A tyrosine on a surface loop is the landmark of this site on the macro domain-containing protein SCO6450. It offers both an aromatic ring to pack against and a hydroxyl for hydrogen bonds, in a surface built mostly from loops.

Target sequence: MTGITLVQGDITRQSADAIVNAANSSLLGGGGVDGAIHRRGGPAILAECRRLRAGHLGKGLPTGRAVATTAGDLDARWVIHTVGPVWSATEDRSGLLASCYRESLRTADELGARTVAFPAISTGVYRWPMDDAARIAVETVATTKTSVTEIRFVLFDARAYEAFAARLG

Starting design, a helical minibinder of 74 residues: ERITRAEYYRQLARLHEELVERLDRAAVERFARENLPDPERFREFMRAYDAGDRFQKLNVVASLIQDILTARLR

The predicted pose of the binder on its target:
């Protein structure tokens, strides 16, 4: 069984085979985790994102999908970019959020990554309620077949950490 | 003007309701015009919005909101 671990901290300072970025569909950077990854990882990540946008991802990375780039100066081999859904009180988009975790793990398997660090996807500006985001994240990774041996949730603050811990306990 | 983290979340909730839940192009365009004074950045934003499917439009608007509010945090 894959080990699921929790860390409260800065995902850009993690050491892992793959670090997952909560990206936007443009792949060209943004705020939050995405901004931090690009700032600490350096320009090689964005350069590769631009190449993807010039090629087969010309219309951007669709919501719920994932794609890998170099990790640049991060202590990782790859960044896996995934685009989470925006929260809606009136439309159930949970399948797209679950797809972010499944597609990131599928991408990790294709790369041969054994350790993967995830942020809380969609809980920032996309406003997914933290308890429900944690439920979907934990349920999805617990039920996804993968060769990854450690799935690490790296939560920025105590509120996020406690929400994920409640779902593991 | 700089805002607290509490005000950040209040403004985020309000803007999400106004712009993201309804995806009214006129409201989105007005917001972008008010907050992207550089005409080239405004045009780039509107091109990305117009070219995207429904989920990408949501993503593009949410990203602009984040950029603006993050720049105001203390």
């Amino acid at each position: 069984m894959t080990g699921i671990t929790l860390v409260q901290g800065d995902i850009t300072r993690q050491s892992a085979d793959a670090i997952v970025n909560a990206a936007n569909s443009s792949l060209l950077g943004g705020g939050g985790v995405d901004g931090a990854i690009h700032r600490r990882g350096g320009p090689a990540i964005l350069a590769e994102c631009r190449r993807l946008r010039a090629g087969h991802l010309g219309k951007g990375l669709p919501t719920g999908r994932a794609v890998a780039t170099t990790a640049g100066d991060l202590d990782a081999r790859w960044v896996i970019h995934t685009v989470g859904p925006v929260w809606s009180a009136t439309e159930d988009r949970s399948g797209l959020l679950a797809s972010c975790y499944r597609e990131s793990l599928r991408t990790a398997d294709e790369l041969g990554a054994r350790t993967v660090a995830f942020p809380a996807i969609s809980t920032g500006v996309y406003r997914w309620p933290m308890d429900d985001a944690a439920r979907i994240a934990v349920e999805t990774v617990a039920t996804t077949k993968t060769s990854v041996t450690e799935i690490r949730f790296v939560l920025f603050d105590a509120r996020a950490y406690e929400a994920f811990a409640a779902r593991l306990g | 003007e700089r805002i607290t983290r509490a005000e950040y979340y209040r403004q985020l909730a309000r803007l999400h309701e106004e712009l993201v839940e309804r995806l009214d192009r006129a409201a989105v365009e007005r917001f972008a015009r008010e907050n992207l004074p550089d005409p080239e950045r405004f045009r780039e934003f509107m091109r990305a919005y117009d070219a995207g499917d429904r989920f990408q439009k949501l993503n593009v608007v949410a990203s602009l909101i984040q950029d603006i509010l993050t720049a105001r945090l203390r």

All structures and binding outcomes here were computed, and no affinity measurement supports them.

At the start, the binder's fourth helix supplied most of the interface. Its Asn59 and Ala62 lay against that tyrosine, target Tyr126, with binder Arg54, Phe55, Gln56, Leu58 and Gln66 making further contacts. From the first helix, Leu12, His16 and Val20 covered a patch formed by target Val86, Val125 and Arg127. Each step was made on the best design so far and compared with it.

The first step changed binder glutamine 66 to aspartate, and the variant was predicted to bind much more weakly. The glutamine had rested against target Gly31 and Val125 and hydrogen-bonded to the Gly31 backbone. Aspartate is shorter and cannot donate a hydrogen bond, which may have mattered in this version of the binder, but the variant could not be placed reliably. Gln66 stayed.

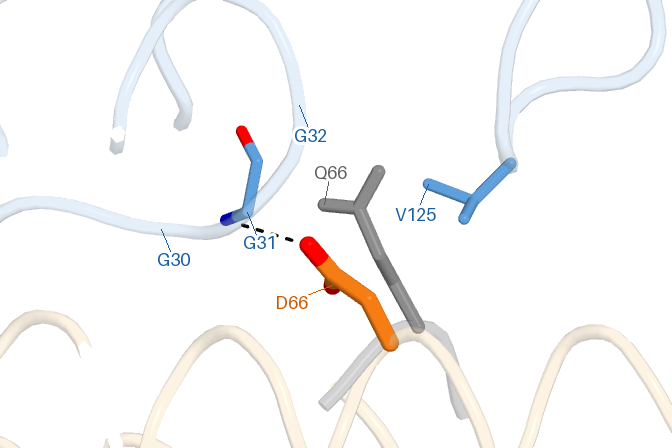
Glutamine 66 to aspartate, with the old side chain in gray, the new one in orange, and target Gly30, Gly31, Gly32 and Val125 in blue. Dashes in these pictures mark polar contacts in a single prediction; some don't hold up in repeat predictions, and the text doesn't count them.

Changing serine 63 to asparagine, on the fourth helix, was predicted to boost binding. Serine had only grazed target Asn24 and Tyr126, whereas asparagine settled against Asn24 and hydrogen-bonded to Tyr126. The longer side chain probably brought a polar group within reach of the tyrosine. This change was carried forward.

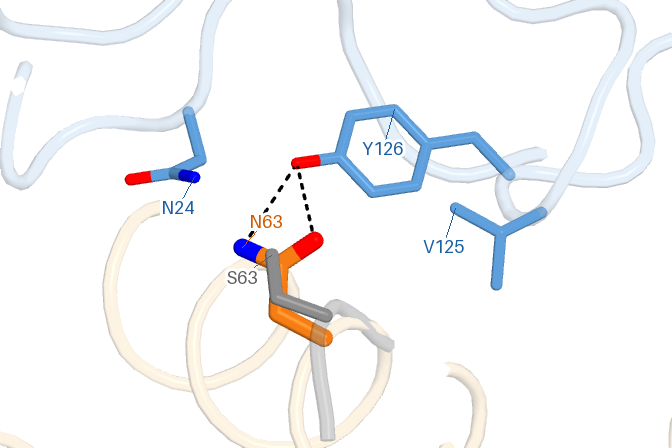
Serine 63 to asparagine, beside target Asn24, Val125 and Tyr126.

On the first helix, leucine 12 to alanine reduced predicted binding. Leucine had leaned on target Val125 and Arg127, and the alanine variant had no dependable pose. A lone methyl group presumably could not cover the valine or the hydrocarbon stem of the arginine. Leu12 was retained.

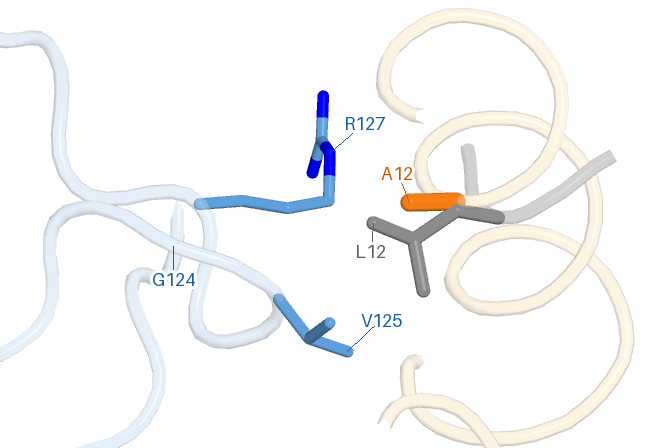
Leucine 12 to alanine, near target Gly124, Val125 and Arg127.

Tyrosine 9 to glutamate, on the same helix, was predicted to diminish binding. Neither residue touched the target consistently, but binder His16 lost a hydrogen bond to the backbone of target Val125. The effect may have been indirect, with the exchange of a ring for a charge altering how the first helix sat. The change was dropped.

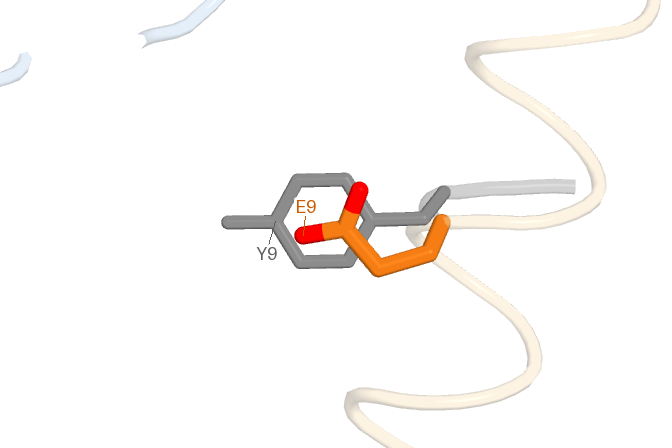
Tyrosine 9 to glutamate, with no target residue near enough to be drawn.

The next step put glutamine 66 to aspartate into the design carrying Asn63, and predicted binding was greatly reduced. Here the glutamine's steady partner had been target Val125. The variant gave no trustworthy pose, so what the aspartate did could not be read from contacts. The best design so far was unchanged.

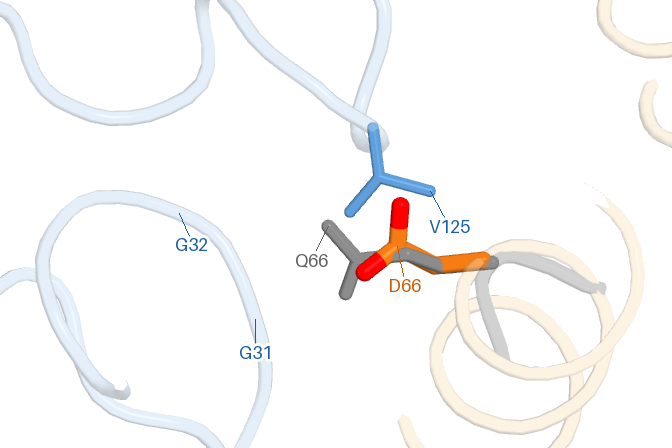
Glutamine 66 to aspartate, with the variant overlaid on the earlier design's pose near target Gly31, Gly32 and Val125.

With valine 60 to asparagine, on the fourth helix, the binder was predicted to bind much more tightly. Both side chains only brushed target Ser25, and the differences lay among their neighbours. Binder Phe55 gained contact with target Thr63, while binder Gln56 gained a hydrogen bond to Ser25 and packing against target Pro62. Binder Asn59 gave up its contact with target Asn24 and its hydrogen bonds to Ser25. This suggested that the benefit came from a resettling of the helix's contacts along the loops. Asn60 was kept alongside Asn63.

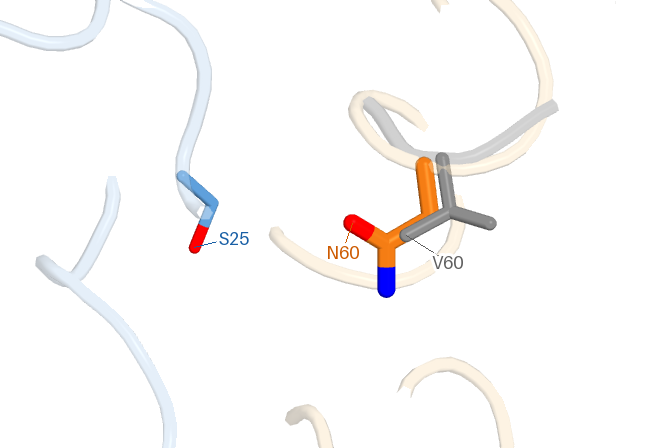
Valine 60 to asparagine, next to target Ser25.

Phenylalanine 55 to aspartate gave a variant predicted to bind more weakly. The ring had nestled among target Thr63, Arg93 and Leu96. Aspartate still touched Thr63 and formed a salt bridge with Arg93, but it no longer reached Leu96. Binder Gln56 also lost target Pro62, and binder Asn59 lost a hydrogen bond to Thr63. Although binder Arg54 no longer sat close to the like charge of Arg93, better charge pairing apparently could not repay these losses. Phe55 remained.

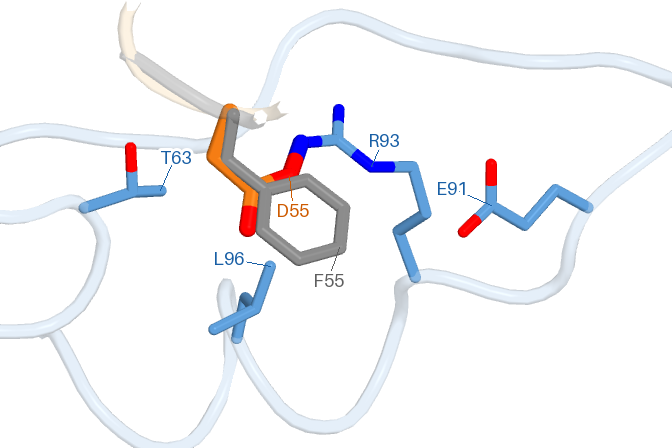
Phenylalanine 55 to aspartate, among target Thr63, Glu91, Arg93 and Leu96.

Glutamine 66 to aspartate was then made in the design carrying Asn60 and Asn63, and predicted binding was greatly improved. Old and new side chains both lay against target Val125, so the contacts did not explain the gain. Only Asn60 distinguished this background from the previous one in which aspartate had been tried, which suggested that the rearrangement accompanying Asn60 let the site accept a short, acidic residue. Asp66 joined the best design so far.

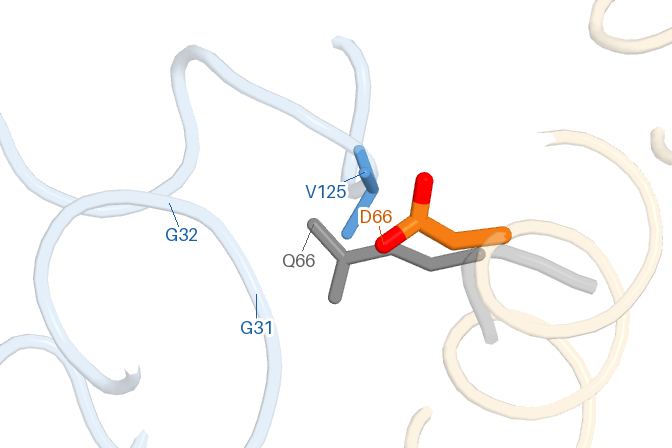
Glutamine 66 to aspartate, beside target Gly31, Gly32 and Val125.

Alanine 62 to tyrosine was predicted to diminish binding sharply. The alanine's methyl group had sat directly against target Tyr126, and no reliable pose emerged for the variant. There was probably too little room for another ring between the fourth helix and that loop. Ala62 was left in place.

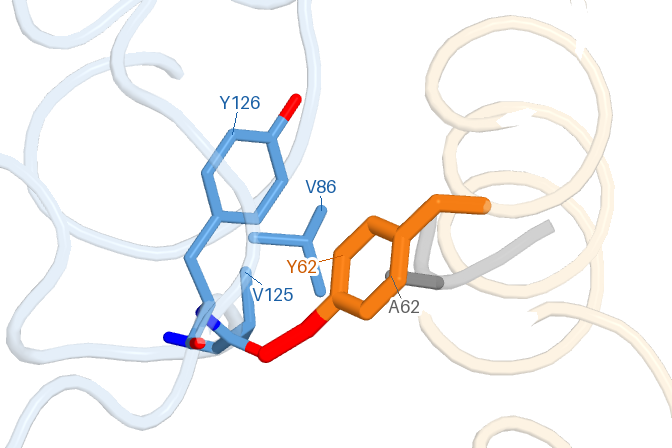
Alanine 62 to tyrosine, with target Val86, Val125 and Tyr126.

One helical turn away, leucine 58 to tyrosine greatly reduced predicted binding. Leucine had made a nonpolar contact with target Val86, whereas the tyrosine variant's position on the target was uncertain. A longer, rigid side chain with a polar tip may have fitted that spot poorly. The design kept Leu58.

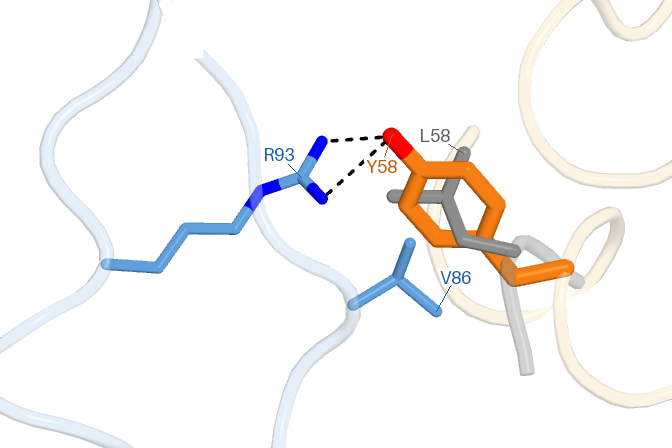
Leucine 58 to tyrosine, near target Val86 and Arg93.

Changing asparagine 63 to serine restored the starting residue, and this variant was predicted to bind more weakly. Packing against target Asn24 and Tyr126 dwindled to a glancing touch, and the hydrogen bond to Tyr126 disappeared. Asparagine's reach thus seemed to matter with Asn60 and Asp66 present too, and Asn63 stayed.

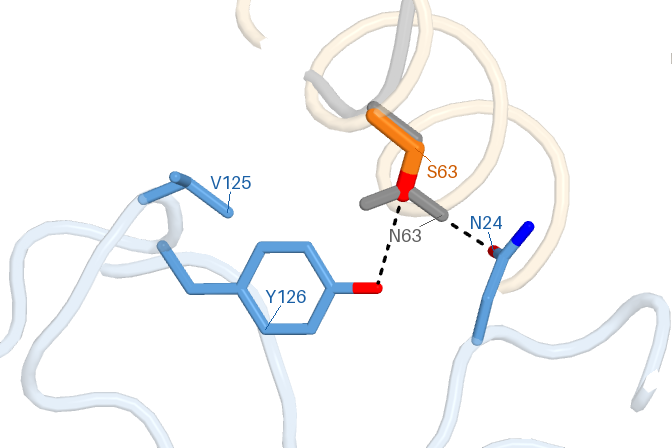
Asparagine 63 to serine, beside target Asn24, Val125 and Tyr126.

For alanine 13 to tyrosine, on the first helix, predicted binding was sharply reduced. Alanine had lightly touched target Arg127, but the binder shifted and the tyrosine skimmed target Gly30 instead. Binder Leu12 came away from Arg127, and binder Asn59 lost its hydrogen bond to target Tyr126. The added bulk likely displaced the binder, at a cost to both contacting helices. The change was set aside.

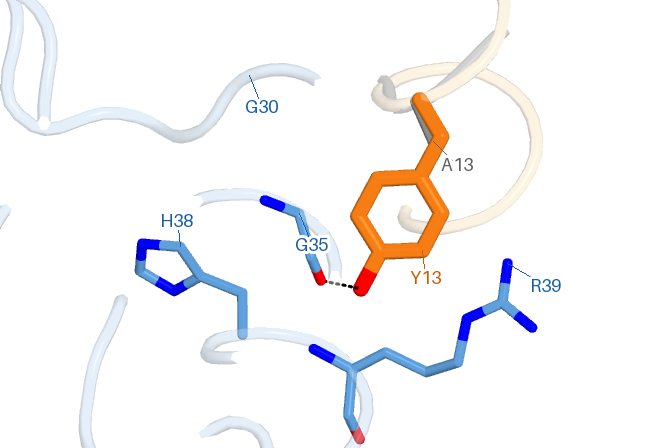
Alanine 13 to tyrosine, with the old binder overlaid on the new pose near target Gly30, Gly35, His38 and Arg39.

Alanine 51 to glutamate, on the third helix, left predicted binding essentially unchanged. Either residue made only marginal contact with target Lys59. No salt bridge appeared despite the opposite charges, perhaps because both flexible side chains stayed in water at the rim. Ala51 was retained.

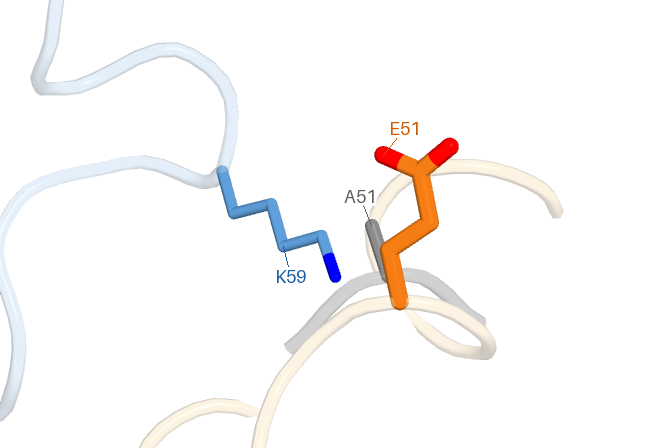
Alanine 51 to glutamate, next to target Lys59.

Asparagine 63 to methionine was predicted to diminish binding. Methionine preserved the packing against target Asn24 and Tyr126 but lacked the hydrogen bond to the tyrosine. Together with the serine result, this implied that the position benefited from both sufficient length and a hydrogen-bonding group. Asn63 was kept.

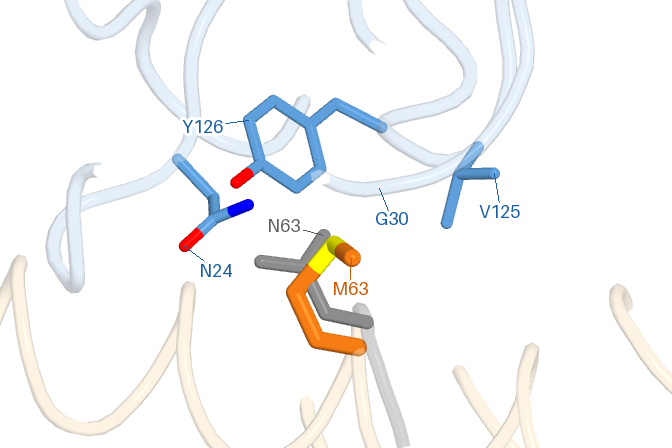
Asparagine 63 to methionine, with target Asn24, Gly30, Val125 and Tyr126.

With arginine 54 to isoleucine, on the fourth helix, the binder was predicted to bind much more weakly. Arginine had formed a salt bridge with target Glu91 while lying near the positive target Arg93. Isoleucine found no lasting partner, and binder Gln56 lost its contact with target Pro62. The salt bridge apparently outweighed any repulsion from Arg93, and Arg54 stayed.

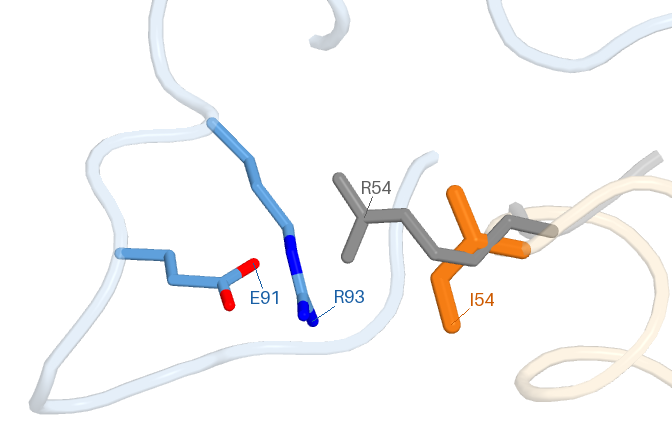
Arginine 54 to isoleucine, near target Glu91 and Arg93.

The best design overall combined valine 60 to asparagine, serine 63 to asparagine and glutamine 66 to aspartate. It was predicted to bind much more tightly than the start, with a confidently modelled interface.

Its sequence: ERITRAEYYRQLARLHEELVERLDRAAVERFARENLPDPERFREFMRAYDAGDRFQKLNNVANLIDDILTARLR

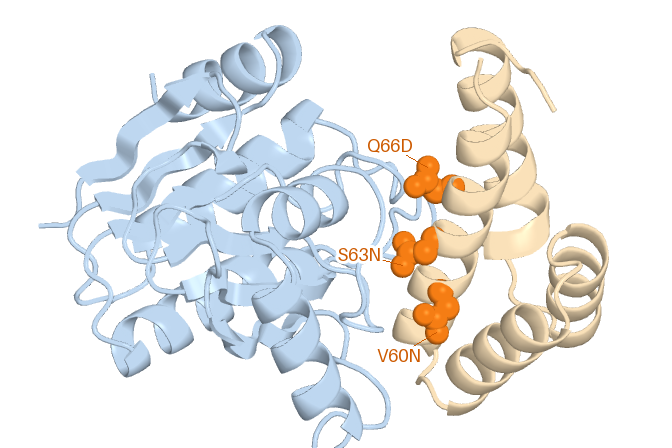
The whole final complex, with the target in pale blue, the binder in pale orange, and the side chains that differ from the start as orange spheres.

The predictions favored a binder whose fourth helix met target Tyr126 with a small residue at 62 and hydrogen-bonding asparagines at 59 and 63. Earlier in that helix, they favored arginine at 54 for target Glu91, phenylalanine at 55 for target Thr63, Arg93 and Leu96, and leucine at 58 for target Val86. On the first helix, they preferred leucine at 12 against target Arg127 and tyrosine at 9, away from direct contact. Binder His16, Gln56 and Asn59 supplied hydrogen bonds but were never varied. Asparagine was preferred at 60, and aspartate at 66 only in its company, so those two are best carried together. The predictions disfavored tyrosine's bulk at 13, 58 or 62, a shortened side chain at 12, an acid at 9 or 55, and the loss of either the salt bridge at 54 or the hydrogen bond at 63.